The starting design is an antibody Fv, a VH and a VL domain, set against a DUF6894 domain-containing protein from Methylobacterium. Every structure and outcome described here is a computed prediction, and none has been measured.

Target: MGARRYRFHCTDGRDAVFDLSGRLVQRERDLRGFAEQAARALMRGGDAHDAWVGWAVDVYDPLGRRRMTLPFADVPREGR

Starting design: VH: QVQLQQSGAELVRPGTSVKVSCKASGYTFTDYAMEWIKQRPGQGLEWIGVIYTDSGRANYNEKFRVKATLTADKSSSTAYMQLSSLTSDDSAVYFCARYDGDYWGQGTLVTVSA VL: DIVMTQAAPSVPVTPGESVSISCRSSKSLLISEFFNEFFWFLQRPGQSPQVLIYRVSKRYSGVPDRFSGSGSGTAFTLRISRVEAEDVGVYYCMQNMFLPFTFGSGTRLEIK

Folding the sequences together gives this model.
């Protein structure tokens, strides 16, 4: 079908950083790449690595269903 | 042309509820979240919450979590905010605003008076 | 909650002058290309707020180029060059990323 709008909210269950506008994503297999970008954006701009213990990217589809969860711990640093 | 048209002023008694509407036109309603903001006379702005118009999910400022309920009707392109158990502290102008803050409704004055 | 502080509650200005309005957050907003939902609004008397700047530094369509925004971390600035009489009103910063979303305390621009 066409691109769908997904939202990439980051949270540790207590605090959250929200992606209100979302991203247009053509294929569901591309979600991981966007989720990694979101996680890296926070980890690069934030405190030491232990500040992000328990944080994950929760990816929501247009219907509000969670399609994936990517722990920050599973994100390769610097996207290479 | 994008427009957010809010329902008219409300004069209500304490302990009652009120439902404010925000009718969107000029864009695809489900493409943007809708935010609600409170402003007491002569005072600053308080964020109440946001509704994701595509899913119907909402996030609230904890201060308003019991006070406000946000809903959306995709078929009429209308967002709603219900305020419950009204007190004089709820007297304010309430705005809806499309996410990005680029379009605001004209505001709805709610006056809670004994 | 992230407290957004505008240290000057009012700023008197002579038309034609340039002014800066400051907004400081109680913790870093972690501005990045992915997360940068920081705004400046103007509320003229009796009106709804209107957006001037989004994503820290981008002017909204129709906003004159004498308005500019900048900042990162905890410190953000709205600069208005060559202030005009129509610029009077209250200026608010807002962060739209960390729940709950919060507005600054407001800075009233006044013609002296």
């Amino acid at each position: 079908m066409g691109a769908r709008r997904y939202r990439f909210h980051c949270t540790d269950g207590r605090d959250a950083v929200f992606d209100l506008s979302g991203r247009l994503v053509q294929r569901e297999r591309d979600l991981r790449g966007f989720a990694e970008q979101a996680a890296r954006a926070l980890m690069r701009g934030g405190d030491a690595h232990d500040a992000w213990v328990g944080w994950a990217v929760d990816v929501y589809d247009p219907l509000g269903r969670r399609r994936m969860t990517l722990p920050f711990a599973d994100v390769p640093r610097e996207g290479r | 042309q994008v427009q957010l048209q809010q329902s008219g002023a409300e004069l209500v008694r304490p302990g009652t509820s009120v439902k404010v509407s925000c009718k969107a036109s000029g864009y695809t309603f489900t493409d943007y979240a809708m935010e609600w903001i409170k402003q007491r006379p002569g005072q600053g702005l308080e964020w109440i919450g946001v509704i994701y118009t595509d899913s119907g999910r909402a996030n609230y400022n904890e201060k308003f979590r019991v006070k406000a309920t946000l809903t959306a009707d995709k078929s009429s392109s209308t967002a709603y905010m219900q305020l419950s158990s009204l007190t004089s502290d709820d007297s304010a102008v309430y705005f809806c605003a499309r996410y990005d803050g680029d379009y605001w409704g004209q505001g709805t004055l709610v006056t809670v008076s004994a | 909650d992230i407290v957004m502080t505008q240290a000057a509650p009012s700023v008197p200005v002579t038309p034609g002058e340039s002014v800066s309005i400051s907004c400081r957050s109680s913790k870093s907003l972690l501005i990045s290309e992915f997360f940068n939902e920081f705004f400046w609004f103007l509320q003229r008397p009796g009106q709804s707020p209107q957006v001037l700047i989004y994503r820290v530094s981008k002017r909204y369509s129709g906003v004159p180029d004498r308005f500019s925004g900048s900042g990162s971390g905890t410190a953000f600035t709205l600069r208005i060059s060559r202030v005009e009489a129509e610029d009077v009103g209250v200026y608010y910063c807002m962060q739209n990323m960390f729940l709950p979303f919060t507005f600054g305390s407001g800075t009233r621009l006044e013609i002296k």

With each chain numbered sequentially from its first residue, the Fv sits across the target loop that runs from Asp15 to Ser21. VH Asn59 and Tyr99, along with VL residues in CDR-L3, gather around the target's Phe18 and Leu20. On one side, VL Phe34 and Phe35 in CDR-L1 reach between that loop and the helix carrying the target's Ala38 and Leu42. On the other, VH Asp54 in CDR-H2 forms a salt bridge with the target's Arg7.

What does VH Y52F do? The tyrosine, in CDR-H2, rests against the target's Arg7 and Leu20.

Prediction: The substitution is predicted to be helpful, and this becomes the working design. Phe52 keeps those contacts and adds the target's His9 and Phe18, while VL Leu99 gains a backbone hydrogen bond to the target's Ala16. Without its hydroxyl, the ring probably settles more easily beside nonpolar side chains.

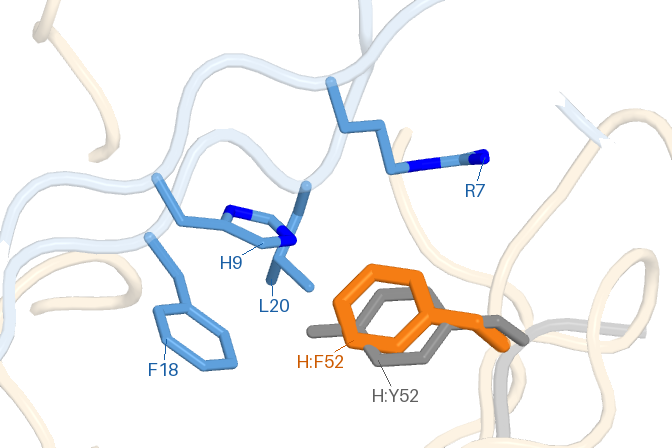
VH Y52F with the target's Arg7, His9, Phe18 and Leu20, showing the old side chain in gray, the new one in orange and target residues in blue. In every panel, a dashed line is a polar contact in that particular model; only those that persist from model to model count as bonds in the text.

How does the design respond to VH R57L with VL F35I, M97F and L99E? VH Arg57 touches the target's Tyr60 and Gly64, and VL Phe35 lies among its Cys10, Val17, Asp19, Ala38 and Leu42. VL Met97 and Leu99 make backbone hydrogen bonds to the target's Phe18 and Ala16, respectively.

Prediction: Computed binding goes down sharply. The Fv can no longer be placed reliably, so there are no new contacts to read. Removing a well-surrounded ring could be costly, but any of the substitutions may share the blame.

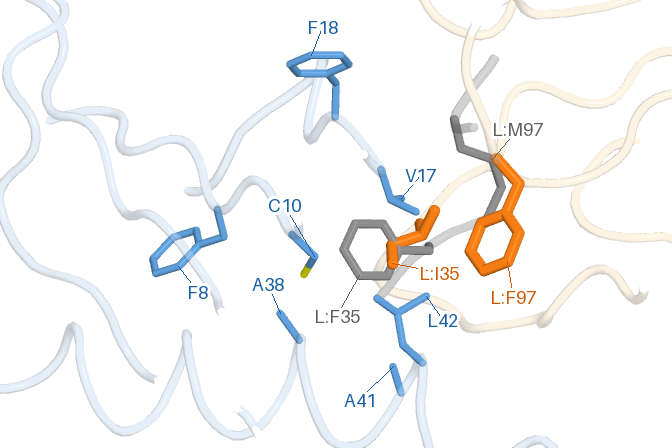
VL F35I and M97F with the target's Cys10, Val17, Phe18, Ala38 and Leu42.

What about VH Y99A alone? This CDR-H3 tyrosine covers the target's Leu20 and Ser21.

Prediction: The predicted effect is strongly negative. Alanine still reaches Leu20 but loses Ser21, and the backbone hydrogen bonds from VL Met97 and Leu99 disappear too. The large ring seems to brace the target loop in a way a methyl group cannot.

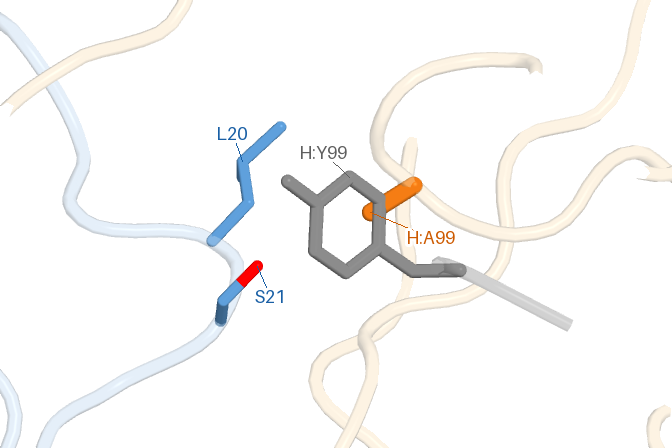
VH Y99A with the target's Leu20 and Ser21.

The next step combines VH N59L with VL F34W, F98W and L99K. Where does that lead? VH Asn59 and VL Leu99 touch the target's Phe18, Leu99 also meets its Ala16, and VL Phe98 leans on its Val17. VL Phe34 sits among the target's Phe8, Arg23, Gln37 and Ala38.

Prediction: Computed binding goes up, and all four substitutions enter the working design. VL Trp34 extends to the target's own Phe34 and Ala41, and VL Trp98 reaches the target's Trp55. VH Leu59 and VL Lys99 both stay against Phe18, and VH Ser55 gains a backbone hydrogen bond to the target's Pro62. Broader rings and a nonpolar neighbor for Phe18 plausibly improve the fit, though the credit cannot be divided.

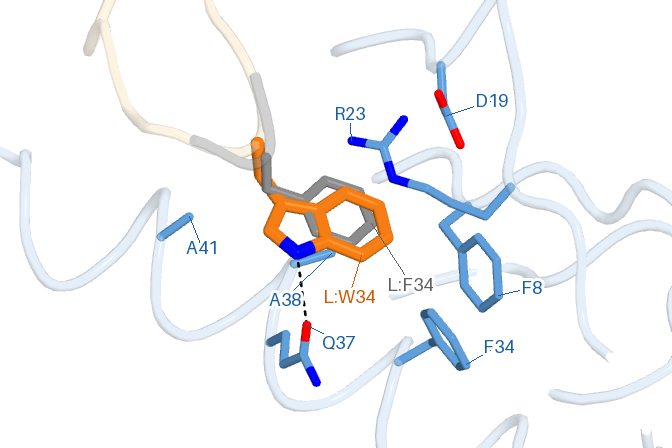
VL F34W with the target's Phe8, Arg23, Phe34, Gln37, Ala38 and Ala41.

What follows from VH S55T and L59F with VL F35T and N96S? Besides its bond to Pro62, VH Ser55 touches the target's Leu63, while VH Leu59 meets Phe18. VL Phe35 spans the target's Cys10, Val17, Ala38 and Leu42, and VL Asn96 grazes its Leu20.

Prediction: This set is predicted to be very harmful. VL Thr35 retains only Leu42, and VL Ser96 has no lasting partner. VH Thr55 shifts to the target's Gly64 and loses the Pro62 bond, while VH Phe59 remains on Phe18. A small polar residue in the largely nonpolar pocket of VL Phe35 is one likely cause.

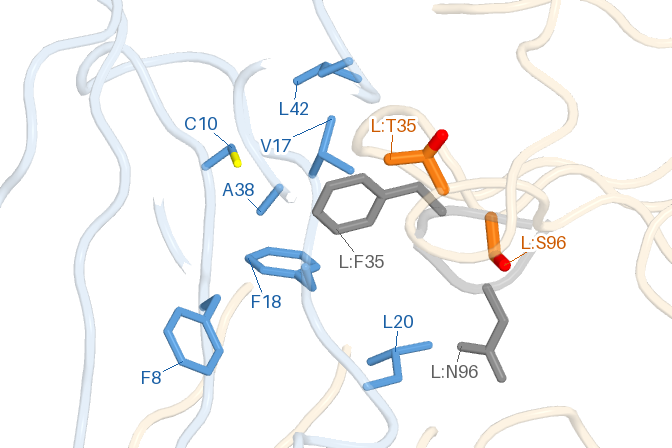
VL F35T and N96S with the target's Cys10, Val17, Leu20, Ala38 and Leu42.

How do VH R57I and L59F fare alongside VL S32K? In the working design, these positions contact the target's Tyr60, Phe18 and Ala41, in that order.

Prediction: There is a large drop in computed binding. VH Ile57 touches Tyr60 and Gly64, and VH Phe59 keeps Phe18, but VH Ser55 loses its hold on Pro62 and Leu63. VL Lys32 only brushes the target's Ala41 and Arg44. A positive charge near that arginine may be unwelcome, and the bulkier VH residues may unsettle CDR-H2.

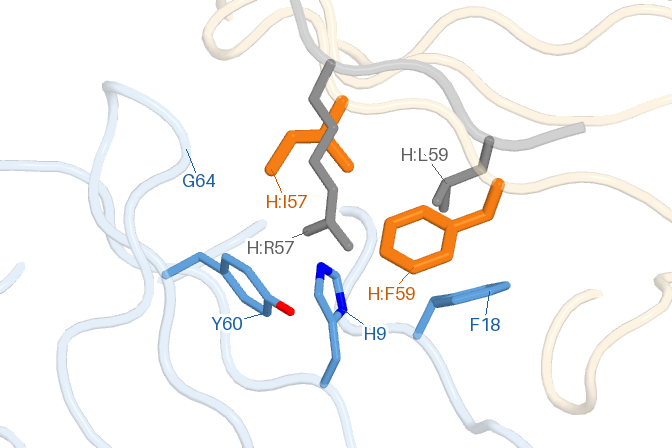
VH R57I and L59F with the target's His9, Phe18, Tyr60 and Gly64.

What happens with VL F101W? The phenylalanine, in CDR-L3, lies against the target's Phe18 and Leu20.

Prediction: The predicted effect is negative, and large. Tryptophan meets the same residues, but VH Ser55 loses its bond to Pro62 and VL Ser32 leaves the target's Ala41. With losses on both flanks, the bigger ring may be nudging the whole Fv out of position.

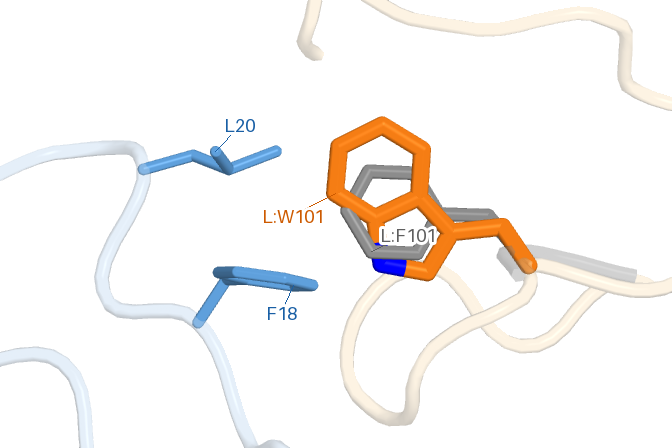
VL F101W with the target's Phe18 and Leu20.

Where do VH L59G and VL S28G and F35L take the design? VH Leu59 touches the target's Phe18, VL Ser28 has no consistent partner, and VL Phe35 fills the space between the target's Cys10, Val17, Ala38 and Leu42.

Prediction: Computed binding goes down steeply. VH Gly59 hardly reaches Phe18, and VL Gly28 stays clear of the target. VL Leu35 meets the target's Val17, Ala41 and Leu42 but gives up Cys10 and Ala38. Shrinking side chains at both nonpolar sites probably leaves gaps.

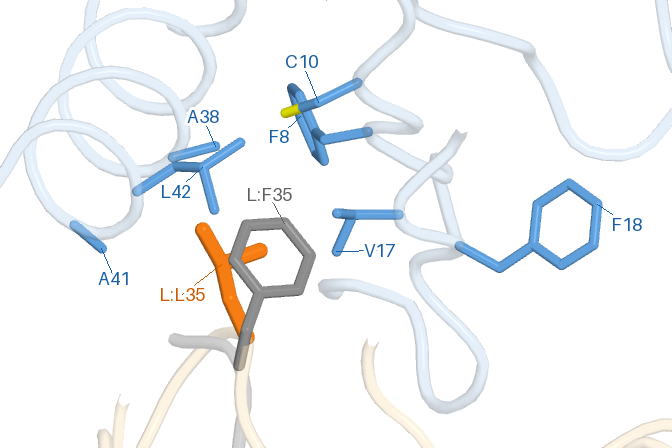
VL F35L with the target's Cys10, Val17, Ala38, Ala41 and Leu42.

What comes of VH D31E, E35F and D54I with VL S28Y? VH Asp31 and Glu35 lightly touch the target's Arg5 and Leu20, respectively. VH Asp54 pairs with the target's Arg7, and VL Ser28 stands apart from the interface.

Prediction: The combination is predicted to be distinctly harmful, by a wide margin. VH Ile54 turns to the target's Leu63 and the salt bridge is gone, as is the contact between VH Phe52 and Arg7. VH Phe35 does settle against Leu20, but VH Glu31 only skims Arg7, and VL Tyr28 only skims the target's Gly45. Leaving Arg7 without a close acidic partner is a plausible cost.

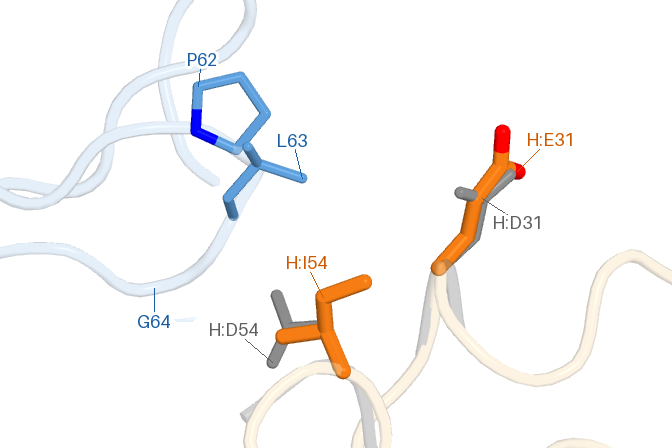
VH D54I and D31E with the target's Pro62, Leu63 and Gly64, the old binder laid onto the new pose.

How about VH D100P with VL L30V and I31R? VL Leu30 lies against the target's Leu42, Gly45, Gly46 and Trp52, while VH Asp100 and VL Ile31 make no lasting contact with the target.

Prediction: The predicted effect is positive, and all three are carried into the working design. VL Val30 keeps its neighbors except Gly46, VL Arg31 brushes the target's Ala41 and Gly45, and VH Pro100 remains off the target. Nearby, VL Trp34 gains a hydrogen bond to the target's Asp19 and VL Phe35 reaches Phe18, though each loses a helix contact and VL Arg55 ends up near the like-charged target Arg23. The substituted residues' own contacts explain little, so the benefit may come from loop shape.

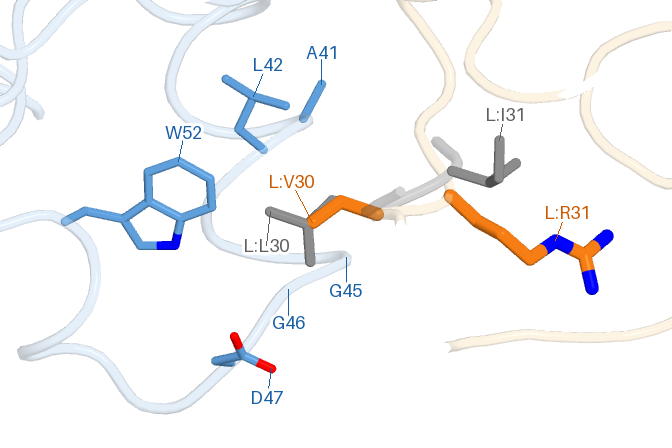
VL L30V and I31R with the target's Ala41, Leu42, Gly45, Gly46 and Trp52.

What is the result of VH E35Q and R57T with VL F35L and N96R? VH Glu35 and VL Asn96 both graze the target's Leu20, and VH Arg57 hydrogen-bonds to the backbone of its Gly64. VL Phe35 is now enclosed by the target's Cys10, Val17, Phe18, Asp19 and Leu42.

Prediction: Computed binding falls a long way, and no dependable arrangement of the complex emerges. The suspects include another loss of the VL Phe35 ring and a long, charged arginine placed near Leu20, but neither is isolated.

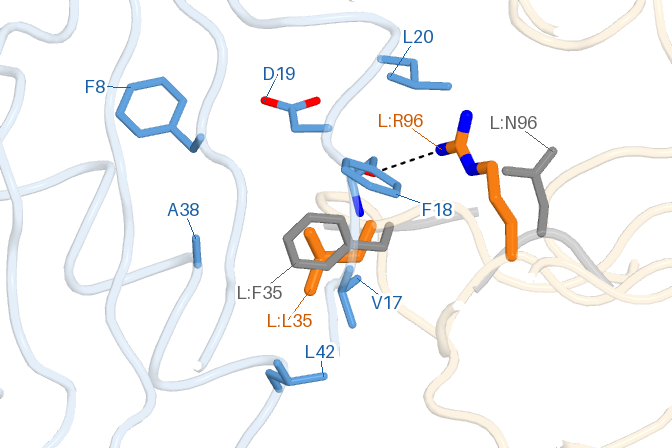
VL F35L and N96R with the target's Val17, Phe18, Asp19, Leu20 and Leu42.

How do VH S55N and R57E play out with VL N96L? VH Ser55 holds the target's Pro62 and Leu63, VH Arg57 bonds to its Gly64, and VL Asn96 sits at the edge of its Leu20.

Prediction: These substitutions are predicted to be harmful. VH Asn55 keeps Leu63 but loses the backbone bond to Pro62, VH Glu57 only skims Gly64, and VL Leu96 finds no steady partner. VH Asp31 gains a salt bridge with the target's Arg5, apparently too little to offset a looser grip on the Pro62 loop.

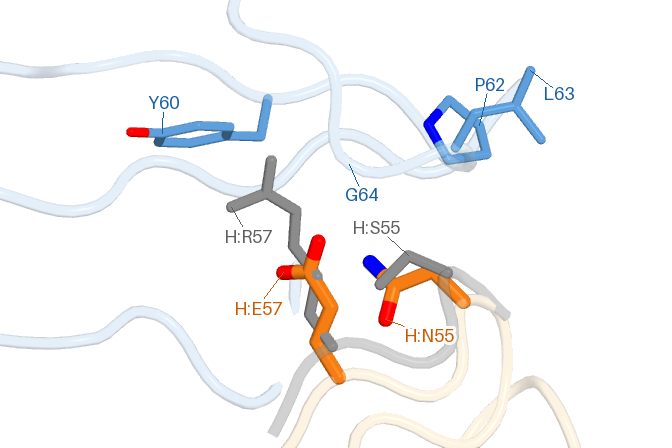
VH S55N and R57E with the target's Tyr60, Pro62, Leu63 and Gly64.

What do VH D31E and Y99T do together with VL N36L? VH Tyr99 covers the target's Leu20 and Ser21, while VH Asp31 and VL Asn36 lightly touch its Arg5 and Ser21, respectively.

Prediction: The predicted effect is heavily negative. VH Thr99 loses Ser21, VH Val50 leaves Leu20, and VL Trp34 drops its bond to Asp19. VH Glu31 and VL Leu36 make only glancing contacts. The resemblance to Y99A suggests that the missing ring is the main problem.

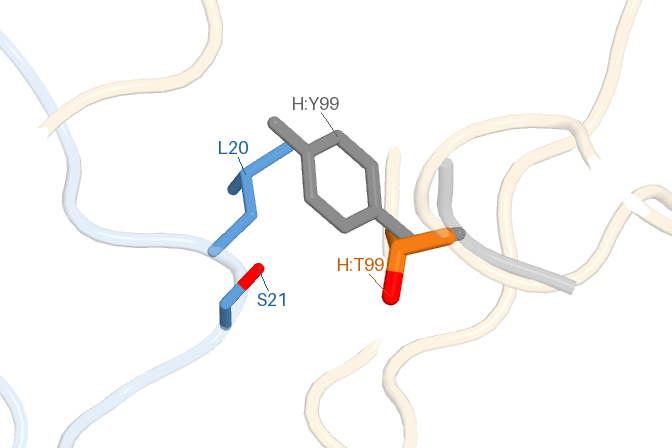
VH Y99T with the target's Leu20 and Ser21.

What does VH L59F do by itself? The leucine rests against the target's Phe18.

Prediction: Computed binding goes down. Phenylalanine keeps that contact, but VL Ser32 loses the target's Ala41 and VL Trp34 loses its bond to Asp19. A rigid ring may fit less comfortably here than leucine, which could also account for part of the earlier losses involving L59F.

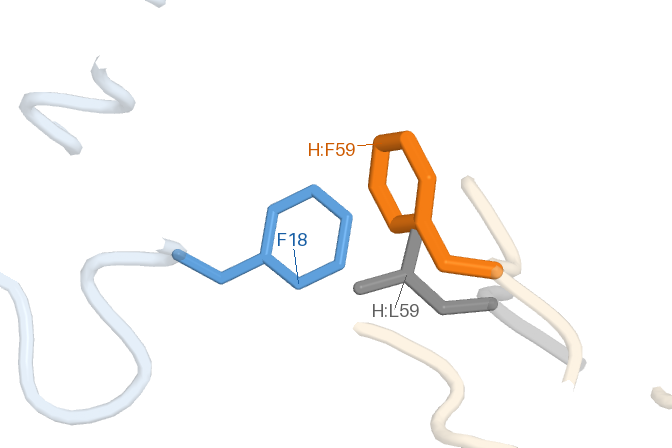
VH L59F with the target's Phe18.

And VH R57T on its own? The arginine lies along the target's Gly64 and hydrogen-bonds to its backbone.

Prediction: The substitution is predicted to be harmless, with essentially no change, and the working design keeps Arg57. Threonine makes no lasting contact with the target, so the arginine's hydrogen bond seems to contribute little. The earlier collapse involving R57T therefore probably owes more to its companion substitutions.

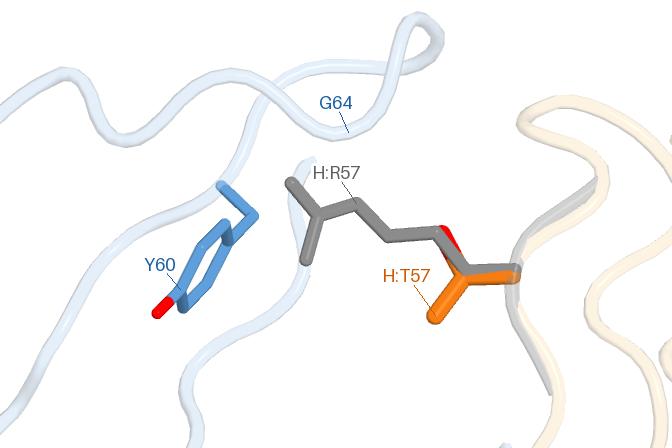
VH R57T with the target's Tyr60 and Gly64.

The best design overall carries VH Y52F, N59L and D100P, and VL L30V, I31R, F34W, F98W and L99K. Its predicted binding is far better than that of the starting design, and its interface is modelled with confidence.

Final design: VH: QVQLQQSGAELVRPGTSVKVSCKASGYTFTDYAMEWIKQRPGQGLEWIGVIFTDSGRALYNEKFRVKATLTADKSSSTAYMQLSSLTSDDSAVYFCARYPGDYWGQGTLVTVSA VL: DIVMTQAAPSVPVTPGESVSISCRSSKSLVRSEWFNEFFWFLQRPGQSPQVLIYRVSKRYSGVPDRFSGSGSGTAFTLRISRVEAEDVGVYYCMQNMWKPFTFGSGTRLEIK

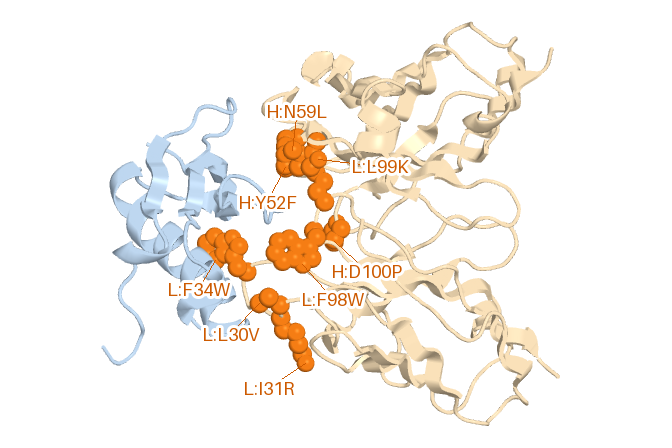
The whole final complex, with the target in pale blue, the binder in pale orange and side chains that differ from the start as orange spheres.

For this target, the predictions favor a close, largely aromatic fit around the loop bearing Val17, Phe18 and Leu20. The clearest preferences are tyrosine at VH 99 and phenylalanine at VH 52 and VL 101, with leucine preferred to phenylalanine at VH 59. Phenylalanine at VL 35 also looks important, since every design replacing it fares much worse, although it is never changed alone.

Around that core, the favored designs have tryptophans at VL 34 and 98, an aspartate at VH 54 facing the target's Arg7, and a serine at VH 55 whose backbone bonds to the target's Pro62. VH 57 can give up its contact at little predicted cost. The predictions argue against shrinking VH Tyr99 or VL Phe35, and against adding bulk at VH 59 or VL 101, where the design already meets the target's Phe18.